The starting design was a 112-residue nanobody directed against phosphatidylserine decarboxylase from Pseudobutyrivibrio. It was modelled with CDR2, CDR3 and part of its framework against the target. All structures here were predicted, and each effect was judged by comparing computed interfaces, with nothing measured experimentally. Residues are numbered sequentially along each chain, not by an antibody scheme.

Target sequence, possibly a single domain of the enzyme: MSTLDFLYETKLGRIILRPLISKPISDFSGFLLDSKISKALIRPFAKNNNINLDDYILDDIGSFNDFFCRRIKPELRPVDLEENHLITPCDGLLKVILIKNGEVFPVKQSIFTIGDLLKDKELADSFEGGYCLVYRLCVNHYHRYSYFETGKKSQDVVIPGVYHTVRPIALEAGPVFVQNAREYTVIDTENFGKCVQMEVGAMLVGRIVNEEPMAKEVIRGSEKGHFEYGGSTIIVLVPPGRAVIDEQLLEASAKGEETPVVLGQQIGTTIS

Starting nanobody: EVQLVESGGGLVQAGGSLRLSCVASGITYHFIEMAWYRQPPGNERDWVATIKKRTIKYADSVKGRFTVSRDNAKNTLYLQMNSLEPEDTATYYCWDITRKIWGQGTLVTVSS

Folding the sequences together gives this model.
């Protein structure tokens, strides 16, 4: 009988387990990641995840959490400023999905509705025939993200939820994105119509930090926020008839493949 | 379980000063990234100031008159408002950026 089997499967083990999963131990772990001592984790983490430290501005890194939220040198993420270009809000792995009958199939065995995603049927209906752009951010990716387009953003909509893992087995078993905690804003854009930019938390941590919760004018490529340690997802919804997505991205997505992208990169254009 | 409670609002004459407090209640709480917003009567909530680990930023309309500070021992965020004008009349809110928690608000009325 393993130590874990004993702790979970017996009455005596469950009594012992209670203090081990206590709040003080969890808080102590969080405290350690914010401590100066946690800087020792930075180099092993970067090595194990193939993160090139020379790409980043590390002058004021005082903890592991500071490193996780690090800023990239701006010359390494030039933002495409052409008004008719649709750009990427983040580094990640992109899948482009056509919205049909209010539904999206991120993988063959899984489906979710835009209505369930937004908890706003009228807004969801406006995306019929448009695109759902799904950006998956892995632990090695840059975790700061920008507004994908210029426009008037709405007040943030915060949808509470759980933190299911986003491992492939969980995505195949159920509609994780509509169950997980998420936040979105509606951006009334100059070039692509009324769009949504959404951040989705994942696994135990995937905390979303958006600095501008109220309605305001925003500028494409300006920083919107970041994720704290953990896997995460960004979803952009584009209404029908406003964008042409690069054919290579559509072809890869049709085969079930994700395409690596970087913040500020063009992925499509306006139609007119 | 964590709640933010603003206090220190009230009626003040133009040119006066007022200090608002935002206190976290509940278990141990450390402010990391916080903001002040205000909502003038009949208007939307406007950004006033943001305090982060190493930086403080202010809206242009309050720069030089308002000062944000914090006391970690008391889990309290402060907004010192000097040279108040009638246009500063609003309900003032504190906002925890990471936890997505608003306070209940405290009304400030600046009379001419």
């Amino acid at each position: 009988m393993s130590t874990l089997d004993f702790l979970y499967e017996t009455k005596l083990g469950r009594i012992i387990l209670r203090p081990l999963i206590s709040k003080p131990i969890s808080d102590f772990s969080g405290f350690l990641l914010d401590s100066k001592i946690s800087k020792a984790l930075i180099r092993p983490f970067a090595k194990n995840n193939n993160i090139n430290l020379d790409d980043y501005i590390l002058d004021d890194i005082g903890s592991f959490n500071d490193f996780f939220c690090r800023r990239i040198k701006p010359e390494l993420r030039p933002v495409d400023l052409e008004e008719n270009h649709l750009i990427t809000p983040c580094d990640g792995l992109l899948k482009v999905i056509l919205i049909k009958n209010g539904e999206v199939f991120p993988v063959k065995q899984s489906i979710f509705t835009i209505g369930d995603l937004l908890k706003d049927k009228e807004l969801a209906d406006s995306f019929e025939g448009g695109y759902c752009l799904v950006y998956r951010l892995c632990v090695n990716h840059y975790h700061r993200y920008s507004y994908f387009e210029t426009g008037k953003k709405s007040q943030d909509v915060v949808i509470p939820g759980v933190y299911h893992t986003v491992r492939p087995i969980a995505l195949e078993a159920g509609p994780v994105f509509v169950q997980n905690a998420r936040e979105y804003t509606v951006i009334d854009t100059e070039n692509f119509g009324k769009c949504v930019q959404m951040e989705v938390g994942a696994m135990l941590v995937g905390r979303i930090v958006n600095e501008e919760p109220m309605a305001k004018e925003v500028i494409r490529g300006s920083e919107k926020g970041h994720f704290e340690y953990g896997g995460s997802t960004i979803i952009v919804l584009v209404p029908p008839g406003r964008a042409v997505i690069d054919e290579q991205l559509l072809e890869a997505s049709a085969k079930g493949e994700e395409t690596p992208v970087v913040l500020g990169q063009q992925i499509g254009t306006t139609i007119s | 379980e964590v709640q933010l409670v603003e206090s220190g609002g009230g009626l003040v004459q133009a040119g006066g000063s007022l200090r608002l407090s935002c206190v976290a209640s509940g278990i141990t709480y450390h402010f990391i990234e916080m903001a002040w917003y205000r909502q003038p009567p009949g208007n939307e909530r406007d950004w006033v100031a943001t305090i982060k680990k190493r930086t403080i930023k202010y809206a242009d309309s309050v720069k030089g008159r308002f000062t944000v500070s914090r006391d970690n021992a008391k889990n309290t965020l402060y907004l010192q408002m000097n040279s108040l004008e009638p246009e500063d009349t609003a309900t003032y809110y504190c906002w925890d950026i990471t936890r997505k928690i608003w306070g209940q608000g405290t009304l400030v009325t600046v009379s001419s």

The nanobody's Y37, W95 and W102 surrounded target P213, while Y37, R45 and W102 met the neighboring M214. Its K52, R54 and K100 formed salt bridges with target E211, D66 and E183, respectively. Each mutant was made from, and compared with, the running best, initially this design.

The first mutant, W95M, replaced the CDR3 tryptophan lying against target P213. It was predicted to weaken binding, and the complex could not be modelled reliably. Proline rings stack well on aromatic faces, so a flexible methionine may have been a poor substitute despite being hydrophobic.

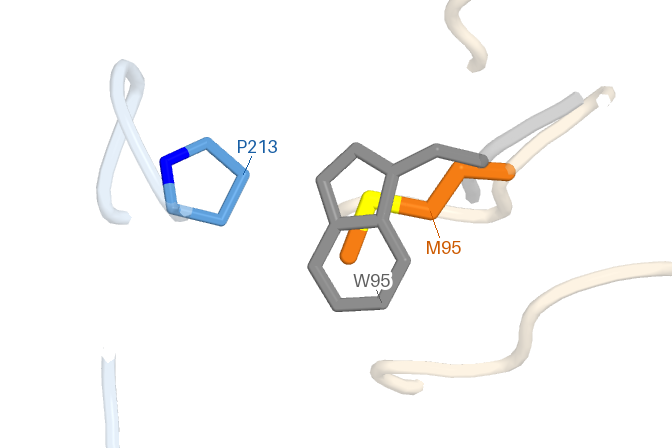
W95M beside target P213, with the old side chain in gray, the new one in orange and the target in blue. Only one of the repeated predictions is pictured each time, with dashes for its possible hydrogen bonds; the text counts only contacts that most of the models share.

W95G removed the same side chain from P213 altogether. This was computed to be strongly unfavorable, again with an uncertain pose. Glycine presumably left the proline uncovered and may also have loosened the base of CDR3.

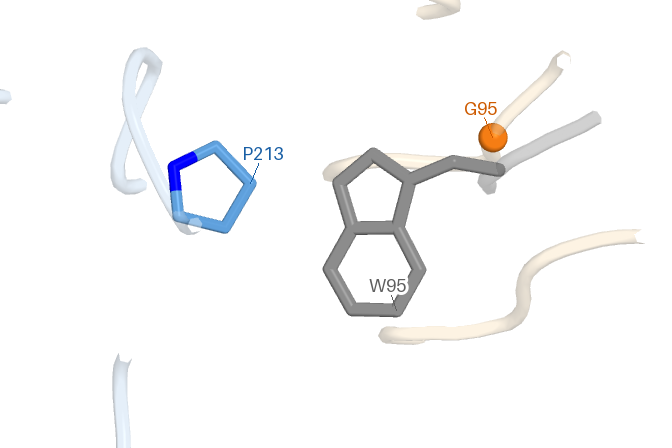
W95G with target P213.

In CDR2, K53N changed a lysine that had no consistent contact with the target. The mutant was expected to be a weaker binder and could not be placed with confidence. The contacts did not explain this, although losing a positive charge near an acidic surface may have mattered.

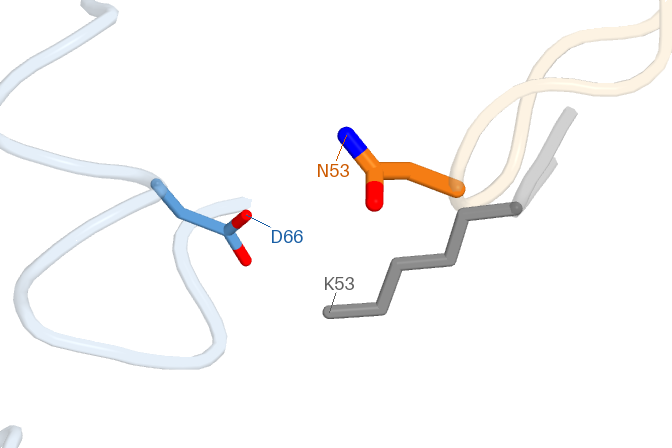
K53N with target D66.

I27L and K100F were next introduced together. I27, in CDR1, had no stable partner, whereas K100, in CDR3, lay along target E183, paired with its charge and hydrogen-bonded to the backbone of target I208. Binding was predicted to weaken sharply, and no dependable pose emerged. A phenylalanine side chain can make neither polar interaction, but this pair alone could not assign the loss.

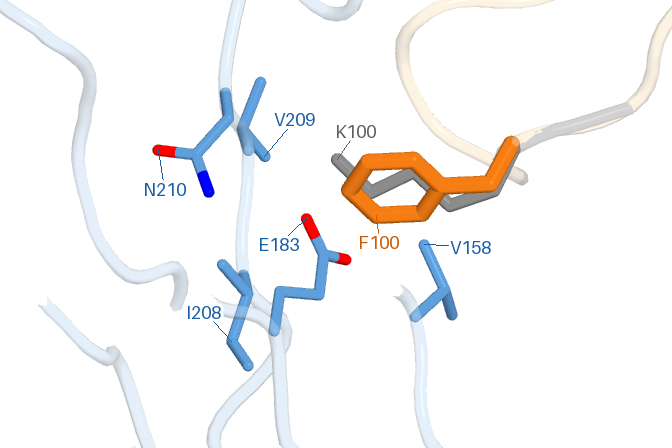
K100F overlaid on the earlier design's pose, with target V158, E183, I208, V209 and N210.

Another mutant combined R54Q, at the arginine bridging to target D66, with W95Y, at the tryptophan on P213. Predicted binding was essentially unchanged, and the starting design remained the running best. The pose shifted, with Q54 only brushing target D60 and Y95 still resting on P213. Tyrosine plausibly preserved the aromatic face that methionine and glycine lacked, though the two substitutions could have offset each other.

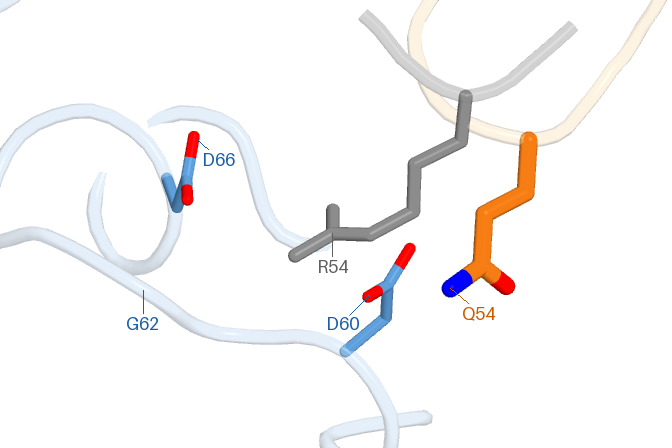
R54Q with target D60, G62 and D66.

K100F was then made alone, replacing the lysine that engaged target E183 and I208. It was computed to be highly unfavorable and left the binding mode unresolved. This substitution was therefore sufficient for a large predicted loss without I27L, probably because it put a nonpolar ring where a carboxylate and a backbone group needed a polar partner.

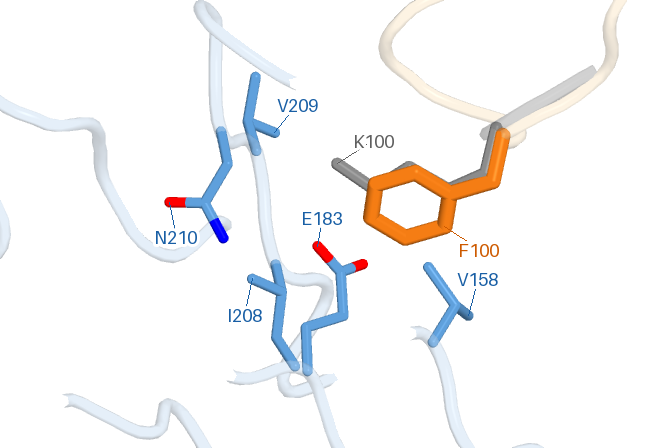
K100F superimposed on the earlier design's pose, beside target V158, E183, I208, V209 and N210.

I27K placed a charge at the CDR1 position that lacked a stable partner. No appreciable change in binding was predicted, and it was not retained. The lysine found no regular contact either, suggesting that this position lay outside the working interface.

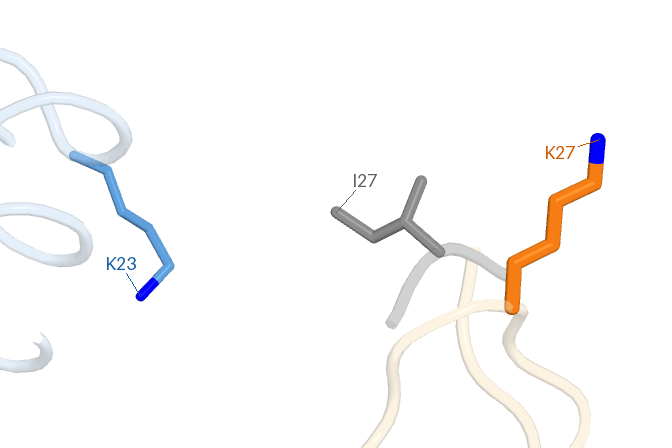
I27K with target K23.

I97H and T98E altered adjacent CDR3 residues, of which I97 grazed target V209 and N210, and T98 grazed target R207. This mutant was expected to be a much weaker binder, and its placement was unreliable. Histidine may have suited the valine poorly, or glutamate may have been repelled by nearby target acids such as E228, but the effects could not be separated.

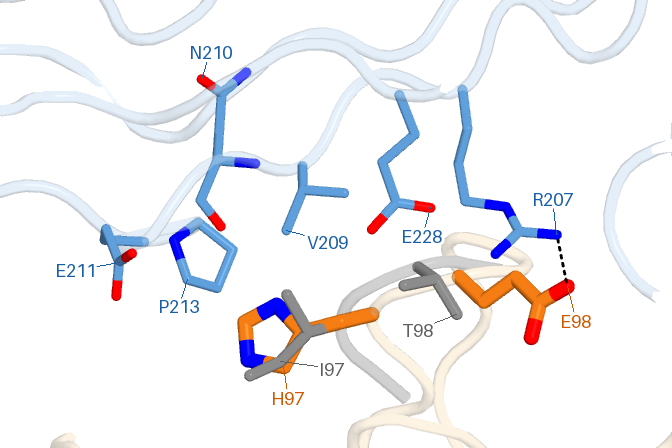
I97H and T98E with target R207, V209, N210, E211, P213 and E228.

R54L and I97W changed the arginine paired with target D66 and the isoleucine at the edge of V209 and N210. Together they were predicted to weaken binding greatly, with no trustworthy pose. Since the R54Q-containing mutant had tolerated losing that salt bridge, crowding by tryptophan was a plausible cause, although leucine beside an acidic patch could also have contributed.

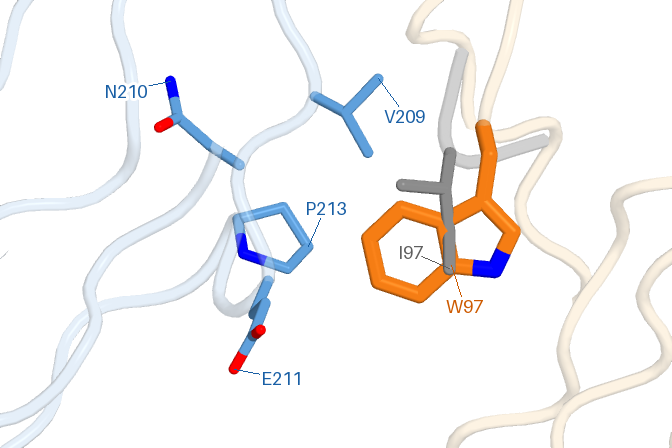
I97W with target V209, N210, E211 and P213.

I97T changed only the isoleucine bordering target V209 and N210. The substitution was computed to be unfavorable, and the pose was again uncertain. Threonine keeps the branched shape but is smaller and more polar. Together with the histidine and tryptophan mutants, this suggested a preference for a medium-sized aliphatic side chain.

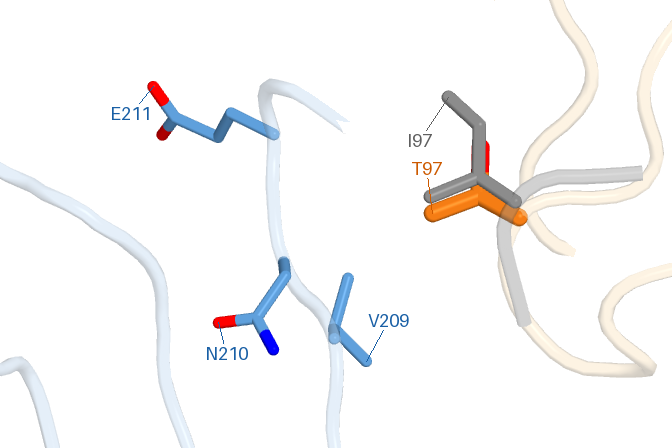
I97T with target V209, N210 and E211.

T98R lengthened the residue that had lightly touched target R207. It was predicted to strengthen binding and became the running best. R98 formed salt bridges with target D34 and E228 and lay against V209. Reaching both carboxylates apparently outweighed its closeness to the like-charged R207.

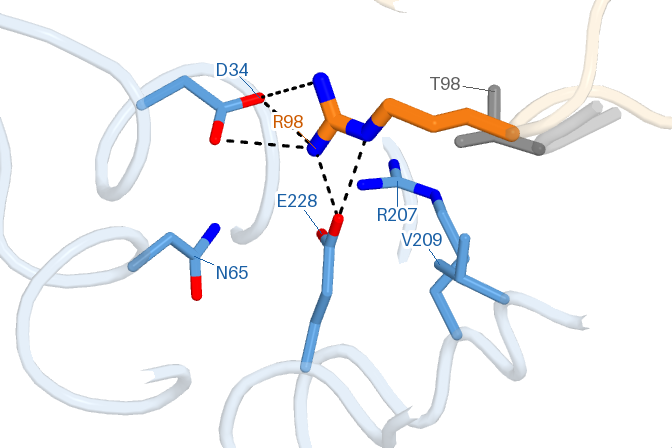
T98R with target D34, N65, R207, V209 and E228.

R98G then removed the arginine spanning target D34 and E228. A weaker binder was expected from this change, so R98 was kept. Glycine made only marginal contact with target R207 and I208, supporting the inference that the benefit had come from a long cationic side chain and not simply from removing threonine.

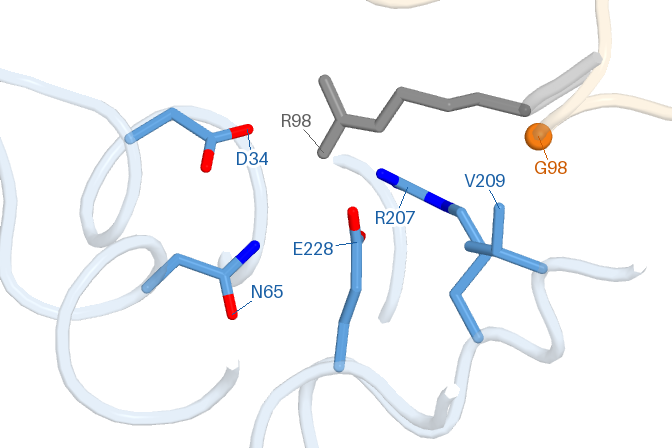
R98G with target D34, N65, R207, V209 and E228.

The next mutant paired E33G, at a CDR1 glutamate skimming target V209, with R99N, at a CDR3 arginine without a persistent contact. The combination was computed to be favorable, and both substitutions were carried forward. Neither new residue engaged the target consistently, but the nanobody's K52 now lay closely along E211, while R98 lost its contact with V209. Removing an acid near target E211 may have helped, although neither substitution could be credited individually.

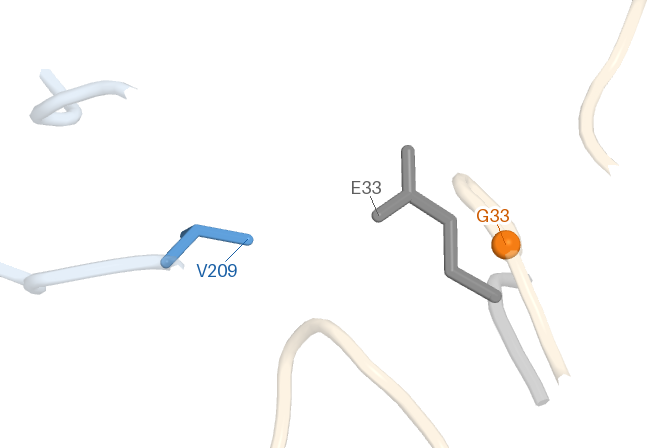
E33G with target V209.

T28F enlarged a CDR1 threonine that rested against target F31. Binding was predicted to strengthen, making this mutant the running best. The new ring contacted target D27, F28 and F31, probably burying more of the aromatic patch on that helix than threonine could.

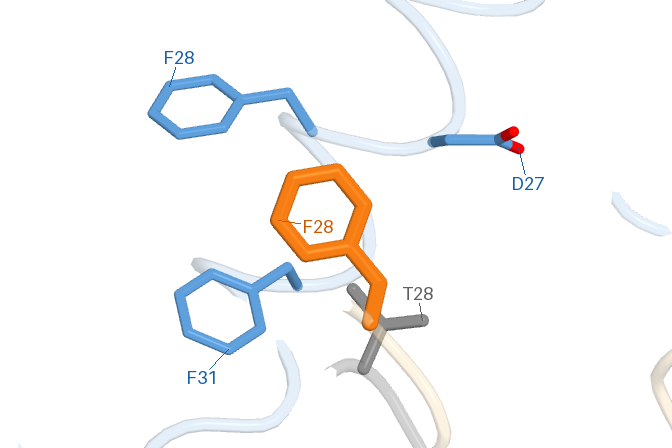
T28F with target D27, F28 and F31.

F28G stripped that ring from the nanobody, where it had met target D27, F28 and F31. This was computed to be unfavorable, and phenylalanine was retained. Glycine kept only a faint contact with F31, consistent with nonpolar coverage of the helix being what counted.

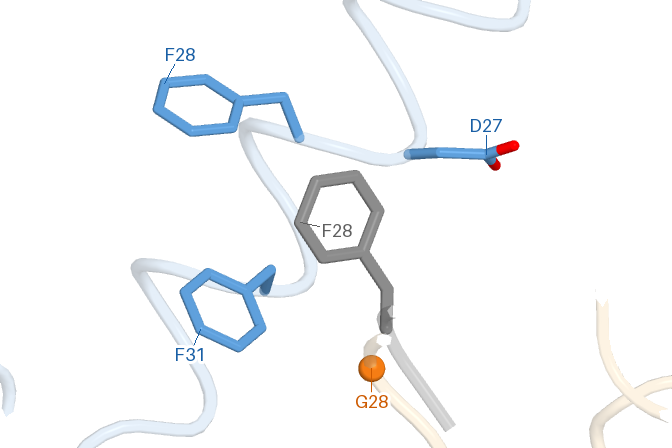
F28G with target D27, F28 and F31.

The best design overall carried T28F, E33G, T98R and R99N. It was expected to be a much stronger binder than the starting nanobody, and its interface was predicted with confidence.

Final nanobody: EVQLVESGGGLVQAGGSLRLSCVASGIFYHFIGMAWYRQPPGNERDWVATIKKRTIKYADSVKGRFTVSRDNAKNTLYLQMNSLEPEDTATYYCWDIRNKIWGQGTLVTVSS

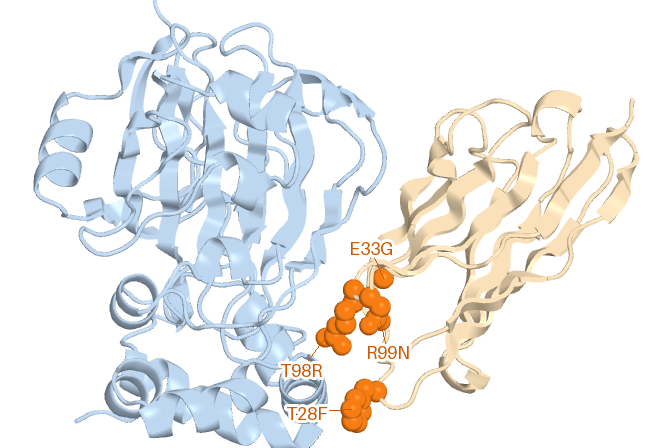
The final complex, with the target in pale blue, the nanobody in pale orange and the side chains differing from the start as orange spheres.

Overall, the predictions favored a binder that covered two nonpolar patches and matched the surrounding acids with long cationic side chains. One patch, target P213 and M214, suited an aromatic residue at nanobody position 95 alongside framework Y37, R45 and W102. The other, target F28 and F31, suited phenylalanine at nanobody position 28. The best-supported charges were the nanobody's K100, facing E183 and the I208 backbone, and R98, between D34 and E228. In the final model, its K52, K53 and R54 also paired with target E211, D66 and D60, respectively, while I97, the preferred residue at its position, lay against E211. The predictions argued against methionine or glycine at binder position 95, phenylalanine at 100, asparagine at 53, threonine at 97 and glycine at 28 or 98. Less certainly, because they were tested only in pairs, they also disfavored rings at 97, leucine at 54 and an acid at 98.